# Mutating a minibinder against a bacterial DUF2132 protein

A histidine on a loop, flanked by helices rich in acidic side chains, is the most distinctive residue at this site on the target, a bacterial DUF2132 domain-containing protein.

Target sequence: MEQNSKDPLHGKRLDAILEELVDYYHGFEELGKQINIRCFNENPSINSSLKFLRKTDWARKKVESLYLYVLRQKKKKGLL

Starting minibinder, 66 residues: QSQREDLEAFIAELLQKAKAGKLDESALRKFKIMAYGQFRKALKNSAIRAEFERQMAEIKAIIRSQ

Folding the sequences together gives this model.
């Protein structure tokens, strides 16, 4: 039996991740183009999106993956 | 007031708060996200969005200088 790392963002708050993504993409409209889910395209807000993401593992994983990509882009541009 | 004028007033208030030491980066980010929702139509214009982003960066720099 292998012991795997469960989450590379362990301890990182989902609300912080989402806020940084919405900021990076200049709003929910552009974020929704990256991840096409209803909570980003229909009356989006941080709170409604968190509610959906907390109960929807596949969507949360997409958000977390995009965040890791954004961190890599910021590092390349010297913004971290 | 037009949405553009309301956006400009919103930005001016944030700038004033930052200069007074009453705004941190976390709060600035939350206000920025609010602005994208509240002023969505105005911020679809690329020139208006570019100026908004420039002003947010200036406010962030003021916060970091304190």
């Amino acid at each position: 039996m292998e012991q795997n790392s469960k989450d590379p963002l362990h301890g990182k708050r989902l609300d912080a991740i989402l806020e940084e993504l919405v900021d990076y993409y200049h709003g929910f409209e552009e974020l929704g183009k990256q991840i096409n889910i209803r909570c980003f395209n229909e009356n989006p807000s941080i709170n409604s999106s968190l509610k959906f993401l907390r109960k929807t593992d596949w969507a949360r994983k997409k958000v977390e993956s995009l965040y890791l990509y954004v961190l890599r882009q910021k590092k390349k541009k010297g913004l971290l | 007031q037009s949405q553009r004028e309301d956006l400009e007033a919103f930005i001016a208030e944030l700038l004033q708060k930052a200069k007074a030491g009453k705004l941190d980066e976390s709060a600035l980010r939350k206000f920025k996200i609010m602005a994208y929702g509240q002023f969505r139509k105005a911020l679809k214009n690329s020139a208006i969005r570019a100026e908004f982003e420039r002003q947010m960066a200036e406010i962030k720099a003021i916060i970091r200088s304190q």

All structures and binding outcomes here come from computational predictions of the complex, not from measurements. Each variant is made from the best design so far and compared with it. At first that is the starting design, which cannot be placed on the target with confidence.

## Y36V

What happens when Tyr36, on the binder's second helix, becomes valine?

The variant ranks lower and is dropped. Valine lacks tyrosine's aromatic ring and hydroxyl, but neither design docks reliably, so no contacts are available to explain the result.

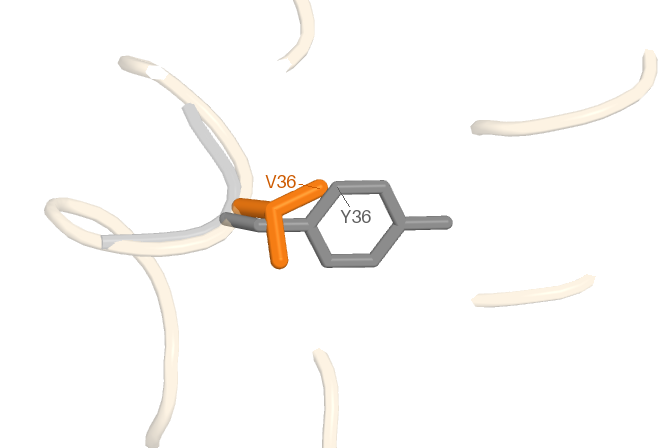
Y36V, with the old binder laid onto the new pose, the old side chain gray and the new one orange; target residues, blue in close-ups, are too distant to be drawn. Only one of the repeated predictions is pictured each time, with dashes for its possible hydrogen bonds; the description keeps to bonds found in a majority of the models.

## A27E

Does replacing Ala27 on helix 2 with a negatively charged glutamate make a difference?

The ranking is about the same, so alanine stays. The binder's new Glu27 makes no consistent contact with the target, which may be why the added charge matters little.

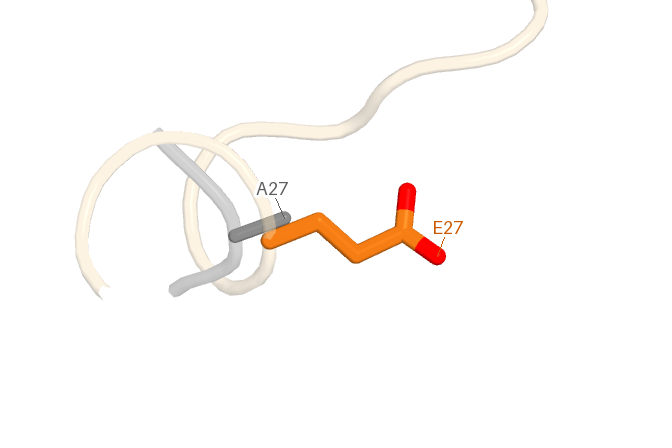
A27E, with no target residue near enough to be drawn.

## K30E

How does the binder fare when Lys30 on helix 2 reverses its charge to become glutamate?

It is a poorer predicted binder, and lysine is kept. Repulsion from the acidic site is a plausible cause, although the binder's placement is uncertain both before and after.

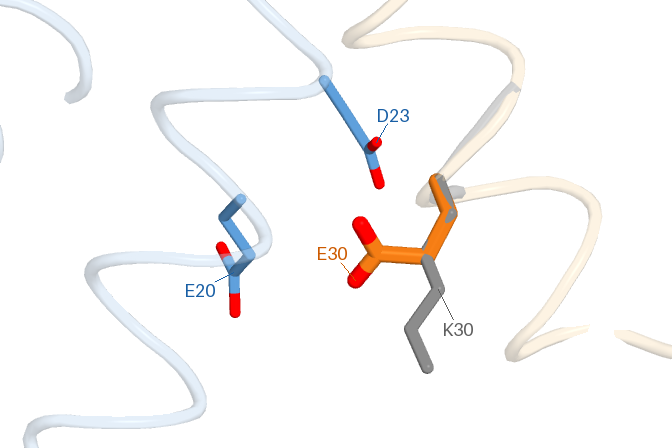
K30E, with the old binder laid onto the new pose and target Glu20 and Asp23 drawn.

## R49Y

What does tyrosine do in place of Arg49 on the binder's third helix?

The mutation is expected to hurt and is set aside. It trades a flexible, charged side chain for a rigid ring, but with neither complex well defined, the cause remains open.

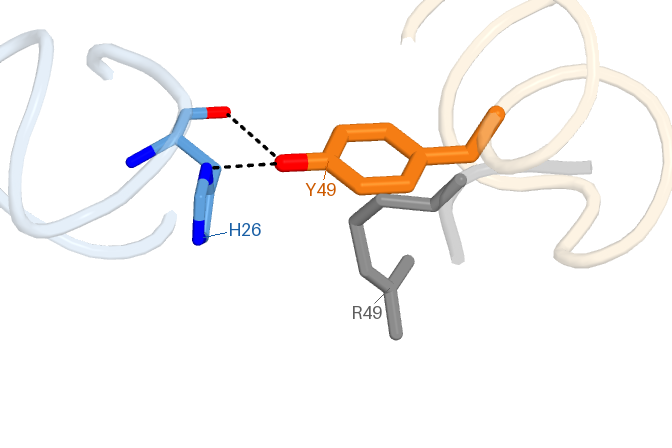
R49Y beside target His26.

## K32N

Does shortening Lys32 on helix 2 to a neutral asparagine help or hurt?

The modelled interaction gets weaker, so lysine remains. Losing a positive charge may reduce attraction to the acidic target, though neither design has a dependable pose to confirm this.

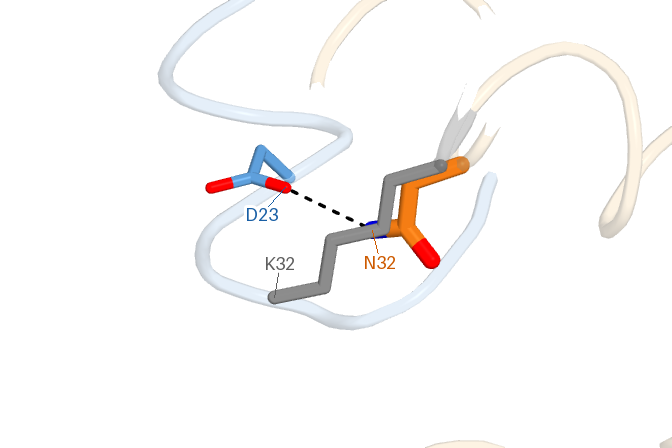
K32N with target Asp23.

## R49M

How does methionine fare in place of Arg49 on helix 3?

This variant is a better predicted binder and becomes the best design so far. The binder now takes up a definite position, with its Met49 resting against His26, the target's loop histidine. Since tyrosine ranks lower here, removing the charge seems insufficient; a flexible, nonpolar chain may fit the histidine ring more easily.

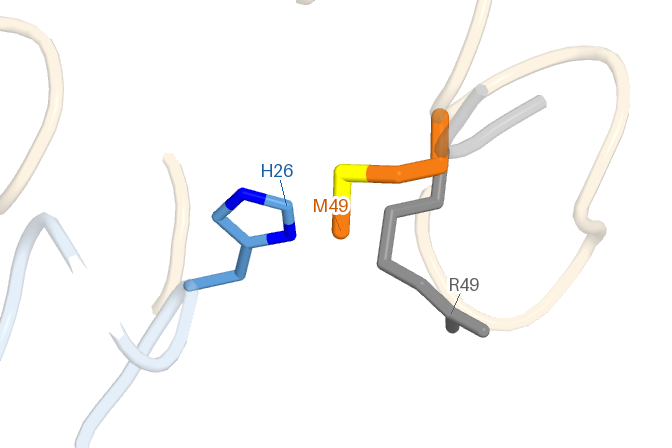
R49M beside target His26.

## I33T

What follows when Ile33 on helix 2 becomes threonine?

The variant ranks far lower and is discarded. Ile33 nestles against target Glu19, Val22 and Ile46, whereas with threonine the binder has no reliable placement. Threonine is similarly branched but smaller and more polar, so it probably covers the hydrophobic valine and isoleucine poorly.

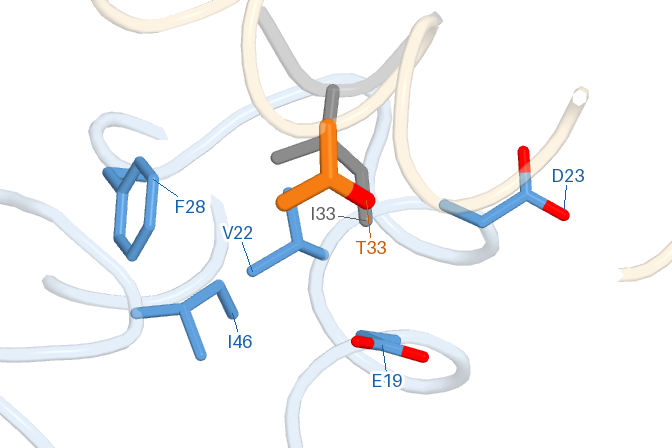
I33T among target Glu19, Val22, Asp23, Phe28 and Ile46.

## R29Y

What is the effect of exchanging Arg29 on helix 2 for tyrosine?

The modelled interaction gets much weaker, and the mutation is rejected. Arg29 lies against target Glu19 and forms a salt bridge, a pairing of opposite charges, with target Asp23. With tyrosine, the docking becomes uncertain. The bulky ring may fit badly here, but this variant cannot separate shape from charge.

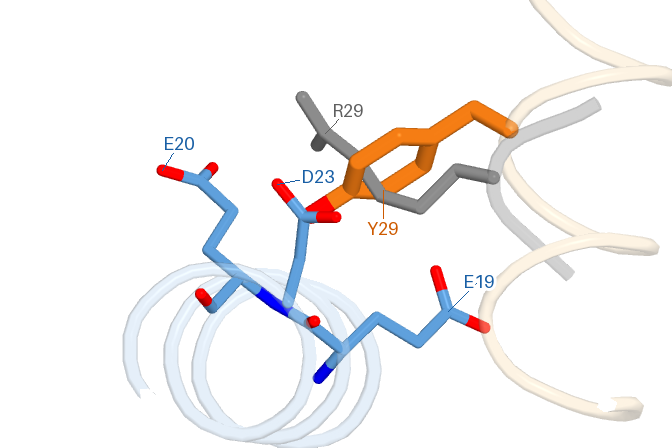
R29Y with target Glu19, Glu20 and Asp23.

## K44Y

How does tyrosine compare with Lys44, farther along helix 2?

It makes a poorer predicted binder, so lysine stays. Lys44 only grazes target Glu29, and tyrosine finds no lasting contact. Opposite charges attract even without close packing, which could make the lysine useful despite its light touch.

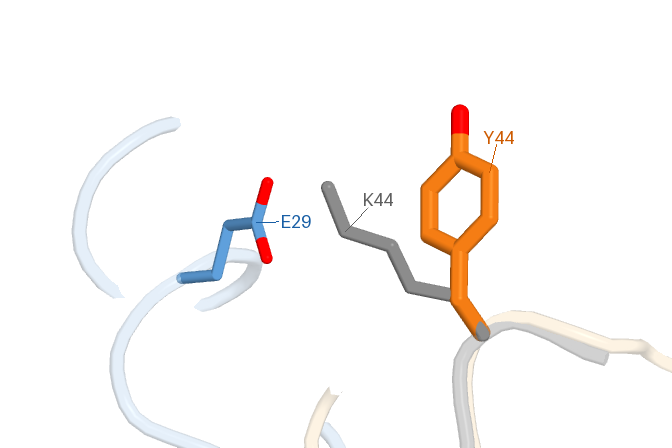
K44Y with target Glu29.

## K32Q

What if Lys32 on helix 2 becomes glutamine?

This is expected to hurt greatly and is not carried forward. Lys32 forms a salt bridge with target Asp23, and the glutamine variant has no well-defined pose. Glutamine reaches farther than asparagine, yet both rank below lysine, which points to the missing positive charge.

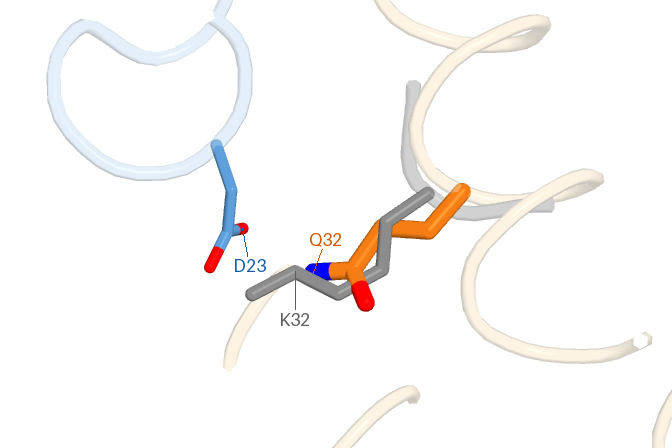
K32Q with target Asp23.

## E53D

What comes of shortening Glu53 on helix 3 by one carbon, to aspartate?

The modelled interaction gets much stronger, making R49M/E53D the best design so far. Glu53 simply leans on target His26, whereas Asp53 forms a hydrogen bond with it. The shorter side chain probably holds its carboxylate at a more suitable distance and angle to the ring.

Contacts also appear on helix 2, where binder Arg29 now touches target Glu20 and binder Lys32 packs against target Asp23. This suggests that the whole binder sits more snugly.

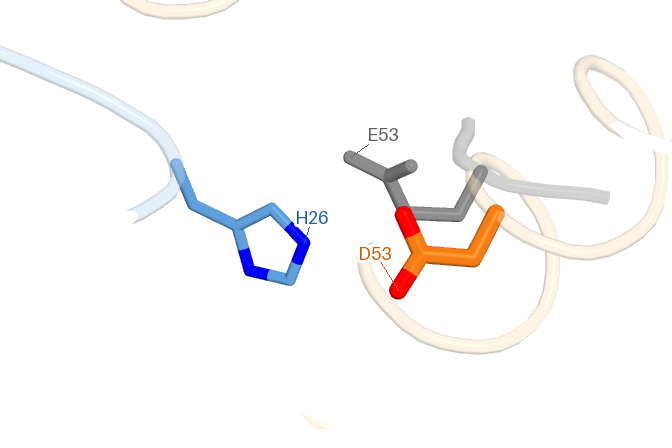
E53D beside target His26.

## K30E again

How does glutamate in place of Lys30 on helix 2 fare in the present design?

It ranks far lower, and lysine is again retained. Here Lys30 both rests against target Glu19 and forms a salt bridge with it, while the variant cannot be placed reliably. Glutamate would set one negative charge against another, a likely reason for both K30E results.

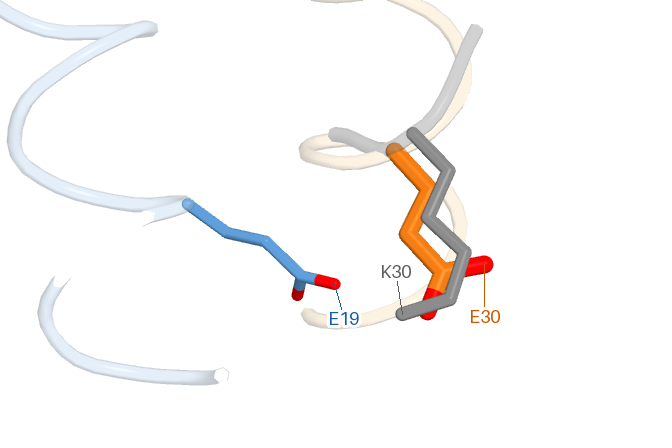
K30E with target Glu19.

## I33D

What does aspartate do in place of Ile33 on helix 2?

The result is a much poorer predicted binder, so isoleucine stays. Its packing against target Glu19, Val22 and Ile46 gives way to an uncertain pose. Burying a charge against hydrophobic groups is costly, especially beside another acid. Together with I33T, this suggests that the position needs a nonpolar side chain.

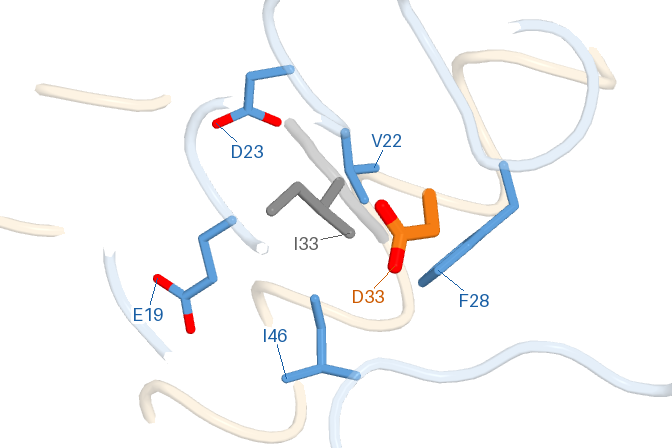
I33D among target Glu19, Val22, Asp23, Phe28 and Ile46.

## R29I

Where does the design rank with isoleucine in place of Arg29 on helix 2?

It ranks higher, and R29I/R49M/E53D becomes the best design so far. Arg29 touches target Glu19, Glu20 and Asp23, with its salt bridge now going to Glu19. Ile29 touches only Glu19, so the contacts alone do not explain the gain. A compact nonpolar group may settle against that glutamate's carbon chain more readily than a mobile arginine or a broad tyrosine ring. Positive charge appears dispensable here.

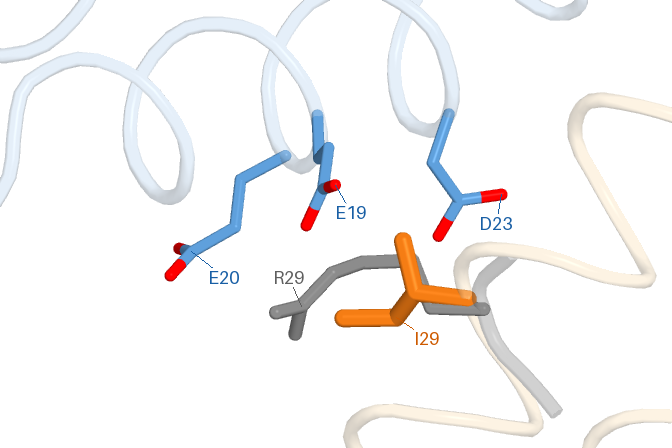
R29I with target Glu19, Glu20 and Asp23.

## D53R

What happens when Asp53 on helix 3 becomes a long, positive arginine?

The modelled interaction weakens sharply, and aspartate is kept. Arginine still touches target His26 but does not hydrogen-bond to it. Binder Tyr36 also loses its hydrogen bond to the backbone of target Asp23. As with glutamate at this position, mere contact with the histidine seems worth less than a well-placed hydrogen bond.

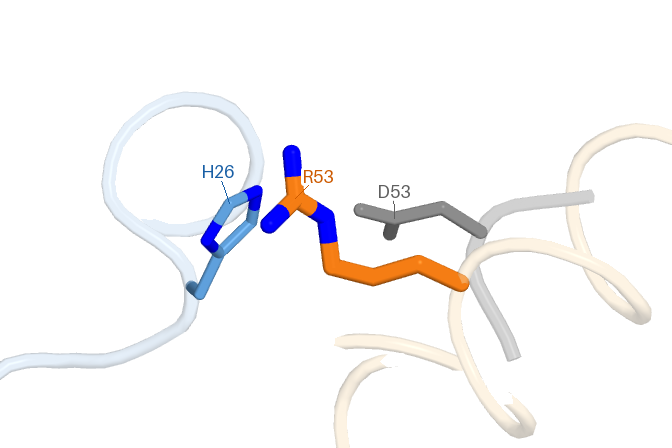
D53R beside target His26.

## K32P

How does the binder respond to proline in place of Lys32 on helix 2?

The variant ranks far lower and is dropped. Lys32 lies against target Asp23 and pairs with its charge, while the proline variant has no dependable placement. Like asparagine and glutamine, proline cannot form that salt bridge. It also lacks a backbone amide hydrogen and may distort the helix.

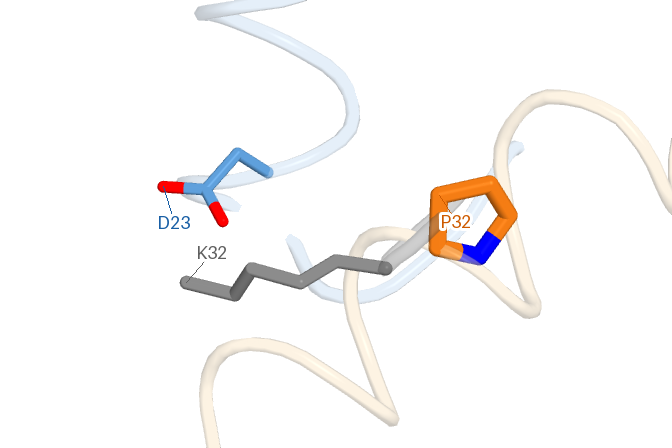
K32P with target Asp23.

## K30R

What changes if Lys30 on helix 2 becomes arginine?

Predicted binding is essentially unchanged, so lysine remains. Arginine keeps the packing against target Glu19 without the salt bridge, and binder Ile29 gains a contact with target Asp23. These changes may offset each other. Alongside K30E, the result suggests that positive charge matters more here than one particular salt bridge.

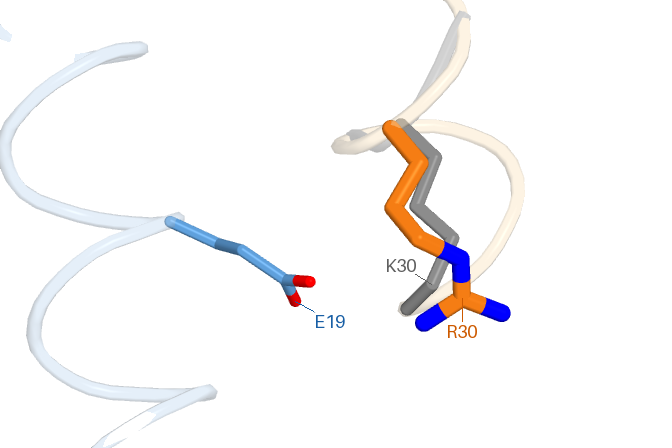
K30R with target Glu19.

## K60E

What is the effect of turning Lys60 on helix 3 into glutamate?

The mutation is expected to hurt severely and is rejected. Neither side chain is in regular contact with the target, so direct contacts do not explain this. Elsewhere, binder Ile29 gains contacts with target Glu20 and Asp23, but binder Lys30 stops packing against target Glu19, and binder Tyr36 loses its hydrogen bond to the Asp23 backbone. A more negative binder may sit differently on this acidic surface.

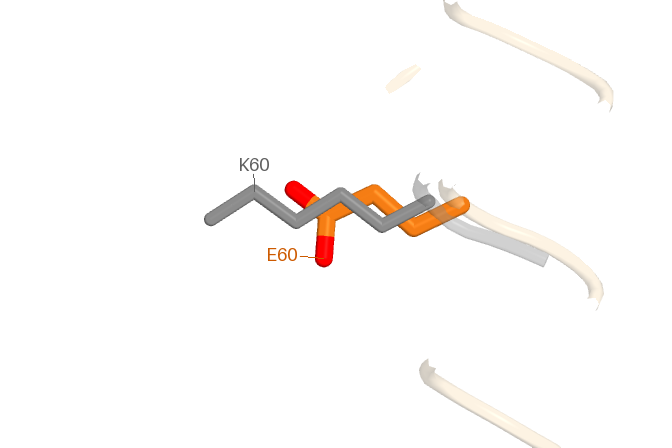
K60E, with no target residue near enough to be drawn.

## The resulting design

The best design overall is R29I/R49M/E53D, a far better predicted binder than the starting design, with a confidently modelled interface.

Final sequence: QSQREDLEAFIAELLQKAKAGKLDESALIKFKIMAYGQFRKALKNSAIMAEFDRQMAEIKAIIRSQ

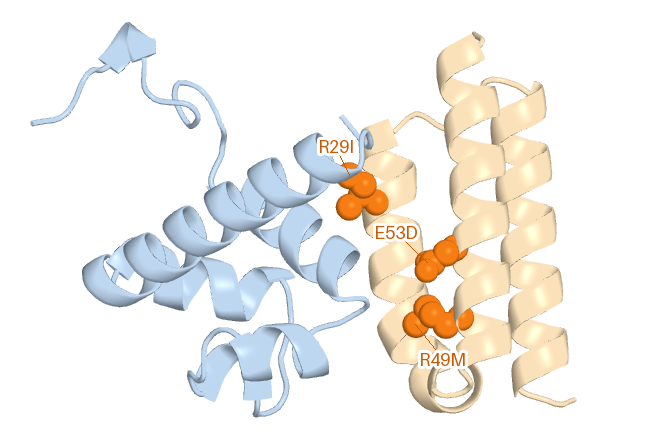
The whole final complex, with the target pale blue, the binder pale orange and the side chains of R29I/R49M/E53D as orange spheres.

## What this target wants from a binder

The predictions favor a binder whose second helix surrounds a nonpolar center with positive charges. Ile33 supplies that center, covering target Val22 and Ile46. Binder Lys30 pairs with target Glu19, and arginine serves about as well at that position. Binder Lys32 pairs with target Asp23, while binder Arg40 and Lys44 both pair with target Glu29, although no variant tests Arg40. At position 29, compact isoleucine is preferred to arginine or tyrosine.

Binder Tyr36 hydrogen-bonds to both the side chain and backbone of target Asp23 and lies against Asp23, His26 and Gly27, a role that appears to suit a ring bearing a hydroxyl. From helix 3, the predictions favor meeting target His26 with a flexible, nonpolar methionine at position 49 and a short, hydrogen-bonding aspartate at position 53.

The models disfavor polar or charged residues at binder position 33, neutral replacements or proline at 32, valine at 36, tyrosine at 29, 44 or 49, and arginine at 53. They also disfavor turning Lys30 or Lys60 into glutamate, even though Lys60 has no consistent contact with the target.